Designing a nanobody against a HIRAN domain-containing protein

A methionine in a surface loop was the landmark of this site on the target, a HIRAN domain-containing protein. The nanobody binder met both its side chain and its backbone. Every structure and outcome described here came from computation, with nothing measured at the bench.

Target sequence: MDSQYWVVGAMFGGHEDQLATFLRRGYWYCWDPKENKEIPQAAQNLFPKMKAGDRIAVKKMLGTGSRNIAIRAIGVITEVELNEWRVYVRWLVDDLQREVPIKGCMGSIHGPFEPSDWRDSVFSI

Starting nanobody: QLQLVESGGGLVQAGGSMRLSCAASRNIDLYYMGWHRQAPGKQRELVAKIVSGKITYADSVKGRFTISRDNTKNTVYLQMNSLKVEDTAVYYCAAAGKWDDFDYWGQGTQVTVSS

Folding the sequences together gives this model.
């Protein structure tokens, strides 16, 4: 199966940057069950398409009016836990601050991305 | 699901004003609200947001655009003054349940500024 390429956010709940936890524990989650909110339709449509072997990159928004995002970490999905809205990740690169054009990545989960120069710029290791 | 519907777009002369509205299908108190725009051939950009009463603007619109919200009407507004041809875009209302991740979007309203 061809690997898919995903760009995701790590700032949940407006209170805590989750990236350090994700890196330490080897996962990413799309939705925090403790927030007690409806899961966004985009997440409901996209998360189930993620699979083992896919690539995942964590973004950081750079502020209102910015045309770039920062890529903070890149990993490979090793397992999907659909009931928890969670994927397990072998993180390959952390502590990254690679700036790339936003390319519409303003929500919590984006993809899968087709091959392009932009995708290469995000995911090059 | 939270649904957002923009209105108020159209054609306006440069130097003119326009007010956009965004009606939400439910209470928006728990959401961070923002206005984004996308000009033809350009990337979508966040131009204004309200986060817990704190307001930020892109430099390109500061002093000309004002975002506001009326939680009793579940409505967000974008007042656009001193409009420029460069402001021509589809404008999207968006909501974030997380700090910077906008996961809820309207279908957009076209704003065209003529010289």
């Amino acid at each position: 199966m061809d690997s898919q390429y995903w760009v995701v956010g790590a700032m949940f709940g407006g209170h805590e940057d989750q990236l350090a936890t994700f890196l330490r524990r080897g996962y990413w989650y799309c939705w925090d069950p403790k927030e007690n909110k409806e899961i966004p339709q985009a997440a409901q449509n996209l998360f189930p398409k993620m699979k083992a072997g896919d690539r995942i990159a964590v973004k950081k928004m750079l502020g209102t009016g910015s045309r770039n995002i920062a890529i903070r970490a890149i990993g490979v999905i090793t397992e999907v836990e659909l009931n928890e809205w969670r994927v397990y990740v072998r993180w390959l690169v952390d502590d990254l601050q690679r700036e790339v054009p936003i390319k519409g990545c303003m929500g919590s989960i984006h993809g899968p991305f087709e091959p392009s120069d932009w995708r290469d710029s995000v995911f090059s290791i | 699901q939270l649904q957002l519907v923009e209105s108020g777009g159209g054609l306006v002369q440069a130097g003119g004003s326009m007010r956009l509205s965004c009606a939400a299908s439910r209470n928006i108190d728990l959401y961070y609200m923002g206005w984004h725009r996308q000009a033809p051939g350009k990337q979508r950009e966040l131009v204004a947001k309200i986060v817990s009463g704190k307001i930020t603007y892109a430099d390109s619109v500061k002093g000309r655009f004002t975002i506001s919200r009326d939680n009793t009407k579940n409505t967000v507004y974008l007042q656009m003054n001193s409009l420029k041809v460069e402001d021509t875009a589809v404008y999207y209302c968006a909501a974030a349940g997380k700090w910077d991740d906008f996961d809820y979007w309207g279908q957009g309203t076209q704003v065209t500024v003529s010289s």

Numbering runs sequentially along each chain, without an antibody scheme. That methionine, target Met106, lay against the binder's framework residues His36, Arg44 and Trp105. The binder's CDR3 loop, from Gly97 to Tyr104, supplied much of the remaining interface, while CDR2 reached target Thr64.

The first variant carried Tyr32Lys in CDR1, where the tyrosine had only grazed target Gly14. It ranked higher than the start and became the current lead. The lysine found no steady partner, and binder Gly97 lost a backbone hydrogen bond to target Lys37, so the contacts did not explain the gain.

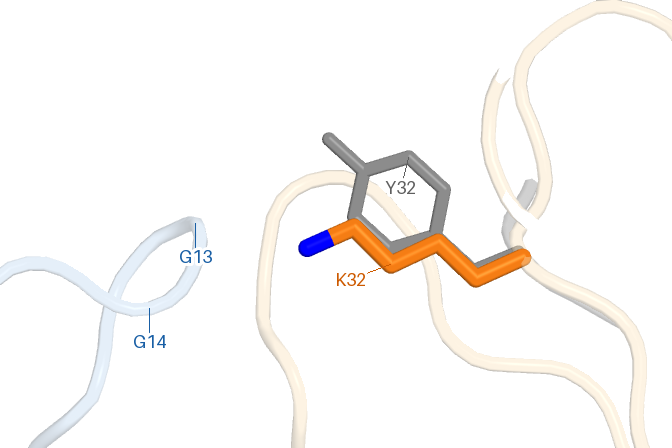
Tyr32Lys near target Gly13 and Gly14, with the old side chain gray, the new one orange and target residues blue. Here and below, any dashes link polar atoms that lie close in one sampled model; only those that persist from model to model count as bonds in the text.

Next came Thr56Ser with Trp99Tyr. The CDR2 threonine had hydrogen-bonded to target Thr64, and the CDR3 tryptophan had rested on target Phe12. The pair was computed to be favorable and was carried forward. Serine kept the bond, tyrosine settled against target Met11 and Cys30, and binder Gln1 added contacts with target Glu38. Neither replacement could be credited separately.

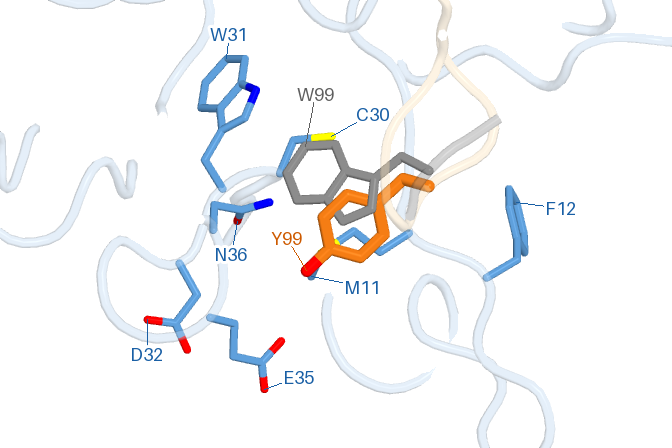
Trp99Tyr among target Met11, Phe12 and Cys30.

Lys98Tyr and Asp103Pro changed CDR3 together. The lysine had formed a salt bridge with target Glu35, while the aspartate had touched target Pro40 and Gly107 and hydrogen-bonded to the backbone and side chain of Ser108. This variant ranked far lower than the current lead. It could not be placed reliably on the target, perhaps because those polar links were removed or because proline constrained the loop.

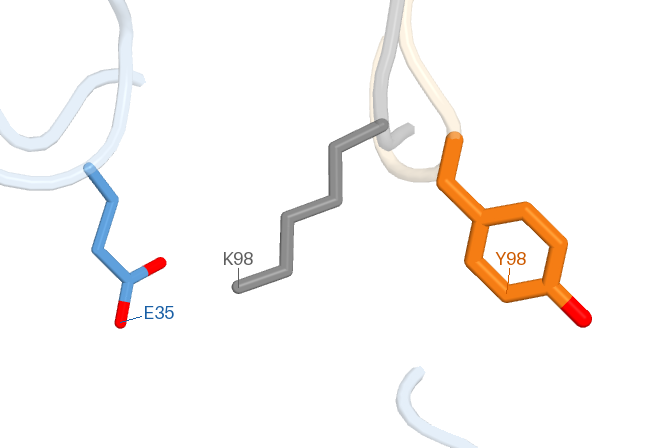
Lys98Tyr beside target Glu35, with the variant laid onto the earlier design's pose.

Tyr99Asn exchanged the ring lying against target Met11 and Cys30 for a small amide. The ranking was essentially unchanged, and tyrosine stayed. Asparagine leaned on target Phe12 instead, suggesting that this position did not require an aromatic ring.

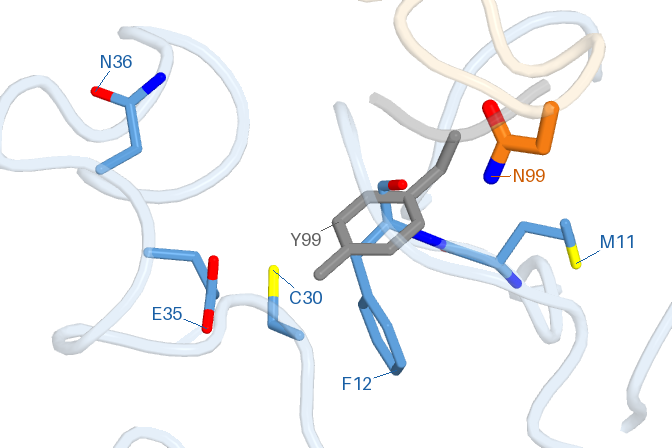
Tyr99Asn with target Met11, Phe12 and Cys30.

Asp101Thr altered the CDR3 residue that formed a salt bridge with target Lys59 and sat against Gly107 and Ser108. It was predicted to diminish binding sharply. Threonine preserved the packing and hydrogen-bonded to target Ser108, but the salt bridge was gone. A neutral hydroxyl was probably a poor substitute for a negative charge facing lysine.

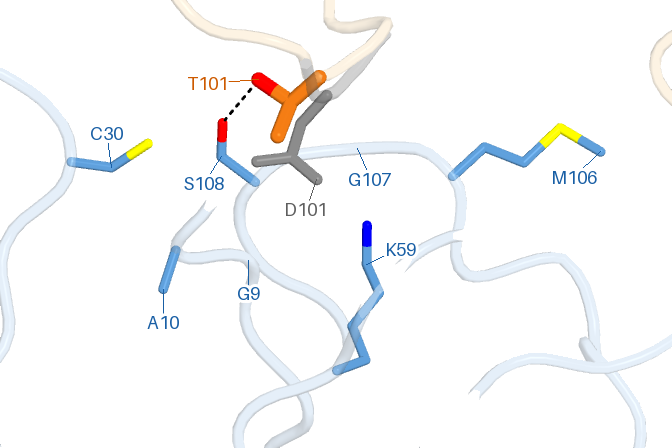
Asp101Thr near target Lys59, Gly107 and Ser108.

Phe102Leu was paired with Tyr104His. The phenylalanine had shared a backbone hydrogen bond with target Met106, and the tyrosine had lain on target Pro40. The combination was computed to be strongly unfavorable, and no dependable binding arrangement emerged. Losing a large aromatic ring at either position could have been responsible.

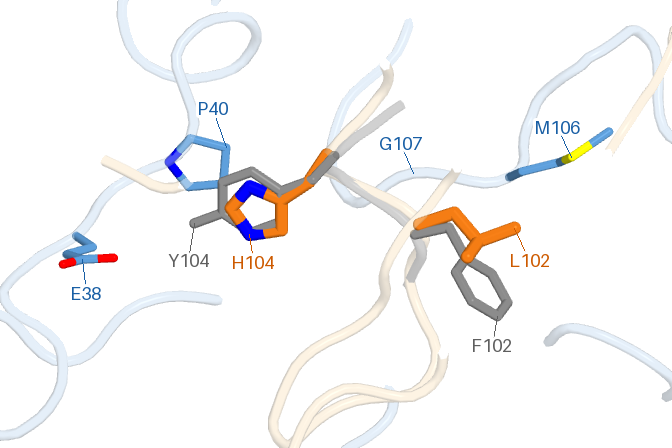
Phe102Leu and Tyr104His near target Pro40 and Met106.

Another variant combined Asp103Leu and Tyr104Trp. Both original residues had touched target Pro40, with the aspartate also bonded to Ser108. It ranked far below the current lead, and its placement was uncertain. Leucine's side chain could not supply the aspartate's hydrogen bonds, a plausible cause, although the bulkier tryptophan may have contributed.

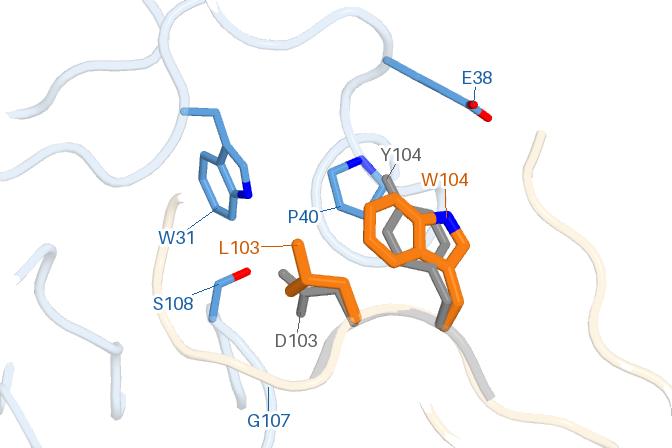
Asp103Leu and Tyr104Trp near target Pro40 and Ser108, superimposed on the earlier design's pose.

Phe102Gln changed only the residue whose backbone bonded to target Met106. The prediction was for greatly diminished binding, with no trustworthy model of the complex. Since glutamine offered the same backbone groups, the ring itself seemed to matter, possibly by holding CDR3 in shape.

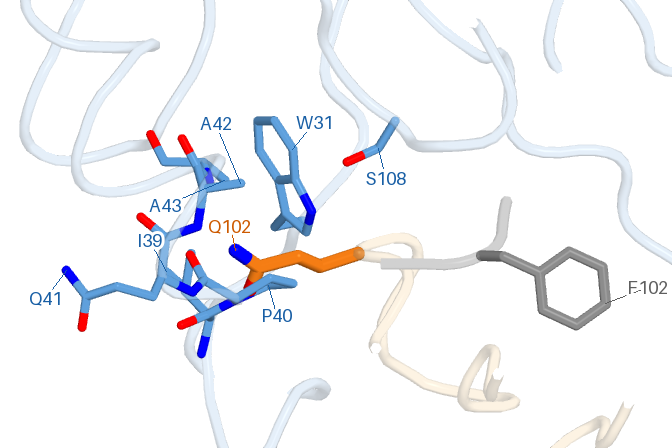
Phe102Gln overlaid on the earlier design's pose, with target Trp31, Pro40 and Ser108.

In CDR2, Ala58Tyr enlarged a residue that had just brushed target Thr64 and Gly65. This was computed to be highly unfavorable. The tyrosine pressed against Gly65, while binder Gln1 lost hydrogen bonds to target Glu38 and Gln41. The extra bulk may have shifted how the whole nanobody sat.

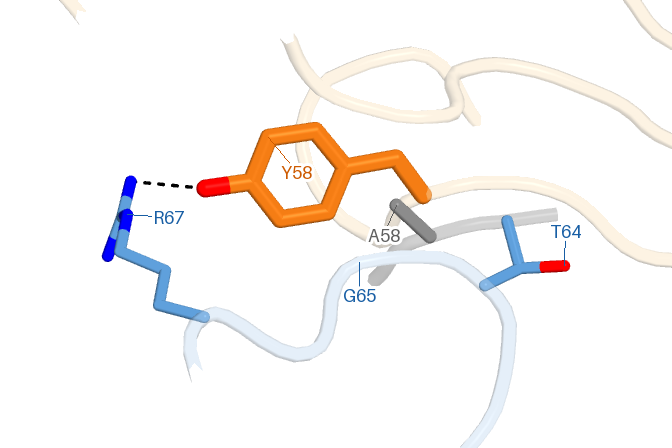
Ala58Tyr beside target Thr64, Gly65 and Arg67.

Lys98Asn put a neutral amide in place of the lysine paired with target Glu35. The variant ranked lower. Asparagine lay against target Trp31, and although contacts appeared elsewhere, binder Gln1 lost its hold on target Gln41. The rearrangement apparently did not make up for the missing salt bridge.

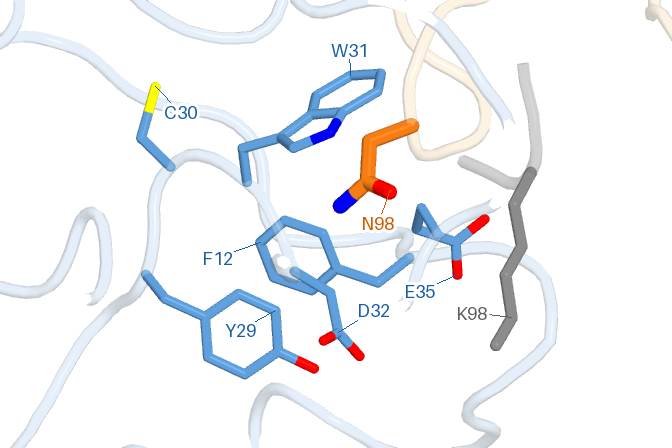
Lys98Asn near target Trp31 and Glu35, with the old binder laid onto the new pose.

Tyr99Trp and Phe102Trp enlarged the ring touching target Met11 and Cys30 and the residue bonded to target Met106. Together they were computed to be about neutral, and the current lead stood. Binder Trp99 only skimmed the target, whereas Trp102 kept the backbone bond and added packing against Met106. A loss and a gain may have cancelled.

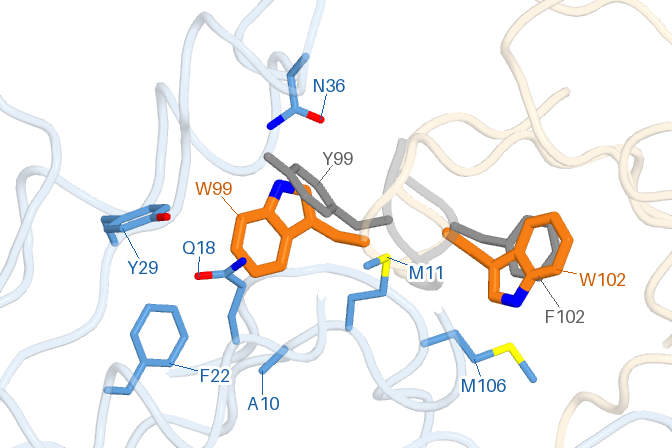
Tyr99Trp and Phe102Trp with target Met11, Asn36 and Met106.

Ser56Asn swapped the hydroxyl that hydrogen-bonded to target Thr64 for a longer amide. It was predicted to diminish binding. Asparagine hardly met Thr64, and binder Gln1 lost its contacts with target Glu38. The bond to Thr64 probably depended on the geometry of a short hydroxyl side chain.

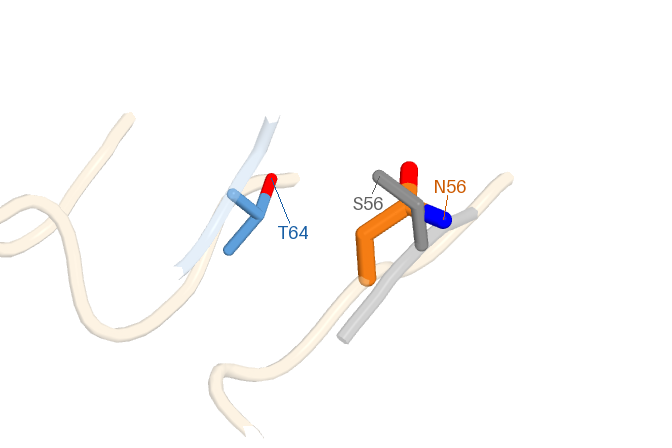
Ser56Asn beside target Thr64.

Tyr99Trp then appeared with Phe102Tyr, again changing the residues that met target Met11 and Cys30 and target Met106, respectively. This pair ranked lower than the current lead. Tryptophan rested on target Ala10 and Phe12, and tyrosine kept only the backbone bond. Because it differed from the double-tryptophan variant only at position 102, tyrosine seemed less suitable there, perhaps for want of packing against the methionine.

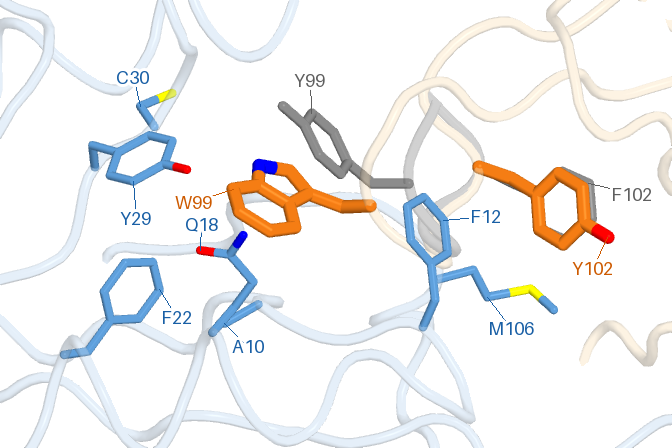
Tyr99Trp and Phe102Tyr with target Ala10, Phe12 and Met106.

Asp103Lys reversed the charge of the residue nestled against target Pro40, Gly107 and Ser108. It was computed to be very unfavorable, leaving the nanobody without a credible placement. This single replacement supported the inference that the position needed a short hydrogen-bond acceptor, though it did not separate length from charge.

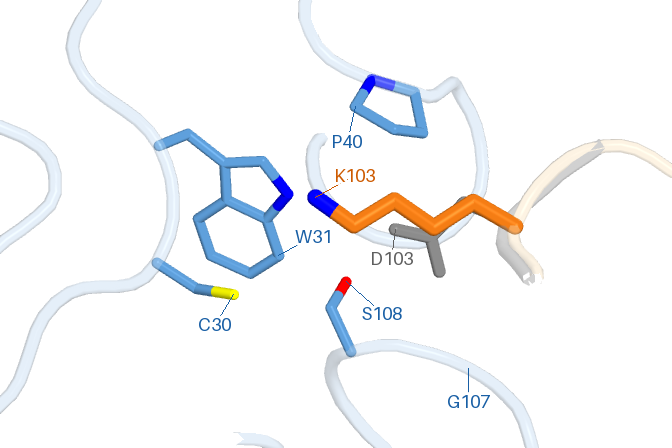
Asp103Lys near target Pro40, Gly107 and Ser108, mapped onto the earlier design's pose.

Ile55Thr came with Phe102Trp. The CDR2 isoleucine had no lasting target contact, and the phenylalanine had its backbone bond to target Met106. The pair was predicted to boost binding and became the current lead. Threonine likewise found no partner, while tryptophan kept the bond and lay against Met106. Binder Lys32 and Asp100 gained hydrogen bonds to the backbones of target Gly13 and Phe12, respectively. A broad ring against methionine's nonpolar side chain was a plausible benefit, but a contribution from Thr55 could not be excluded.

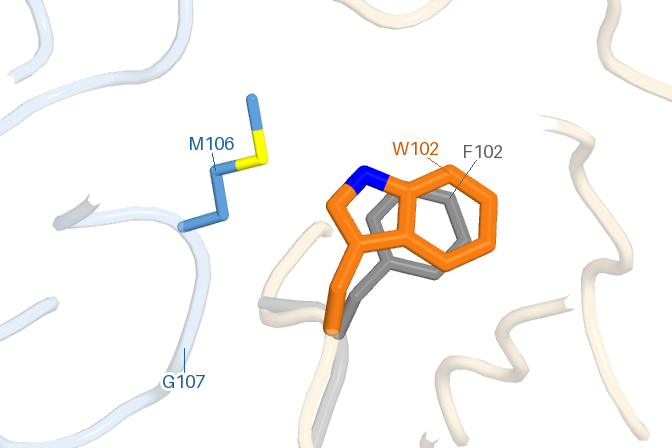
Phe102Trp beside target Met106 and Gly107.

Gly97Tyr added a side chain at a CDR3 position that by then had no consistent target contact. The variant ranked higher and took over as the current lead. Tyrosine hydrogen-bonded to the backbone of target Glu35 and lay along Glu35 and Asn36, probably helping by reaching surface that glycine could not.

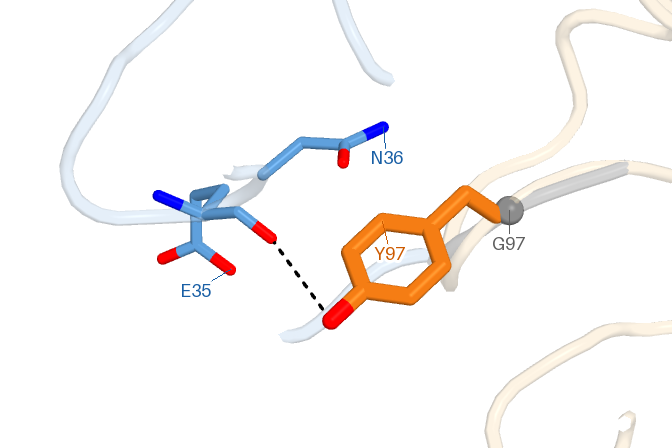
Gly97Tyr with target Glu35 and Asn36.

Ser56Tyr placed a large ring where serine had hydrogen-bonded to target Thr64. The replacement was computed to be unfavorable, so serine stayed. Tyrosine made only glancing contact with Thr64, its hydroxyl presumably too far from the binder's backbone to recreate the bond.

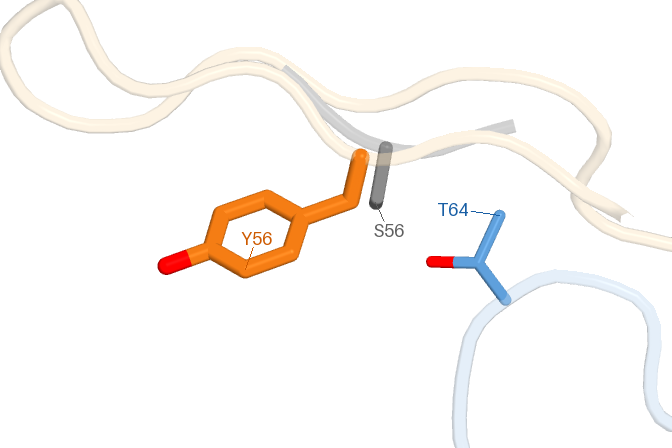
Ser56Tyr beside target Thr64.

The best design overall carried Tyr32Lys, Ile55Thr, Thr56Ser, Gly97Tyr, Trp99Tyr and Phe102Trp. It ranked far higher than the start, and its interface was predicted with confidence.

Final nanobody: QLQLVESGGGLVQAGGSMRLSCAASRNIDLYKMGWHRQAPGKQRELVAKIVSGKTSYADSVKGRFTISRDNTKNTVYLQMNSLKVEDTAVYYCAAAYKYDDWDYWGQGTQVTVSS

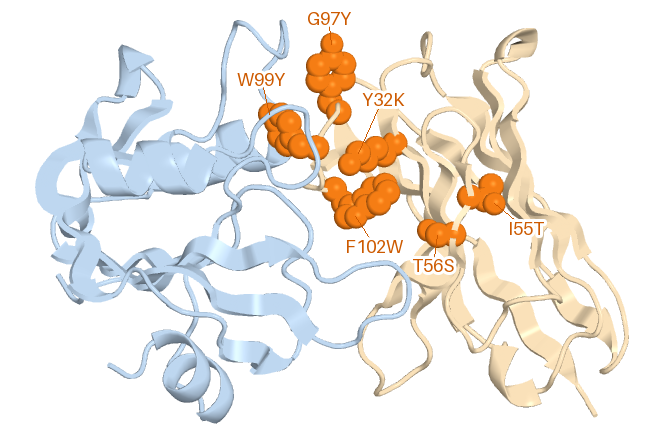
The whole final complex, with the target pale blue, the binder pale orange and side chains that differ from the start as orange spheres.

For this target, the predictions favored an interface carried by CDR3 and its charged residues: binder Asp101 facing target Lys59, Asp103 bonded to target Ser108, and Lys98 paired with target Glu35. They also favored aromatic side chains, with Tyr97 along target Glu35 and Asn36, and tryptophan or phenylalanine at position 102 beside target Met106. Binder Tyr104 remained on target Pro40, though it was never changed alone, and position 99 tolerated a small amide. In CDR2, a short hydroxyl at position 56 suited target Thr64. The framework contacts around target Met106 persisted but went untested.

The predictions argued against removing those CDR3 charges, placing glutamine at position 102, lengthening the side chain at position 56, or putting a bulky ring at position 58.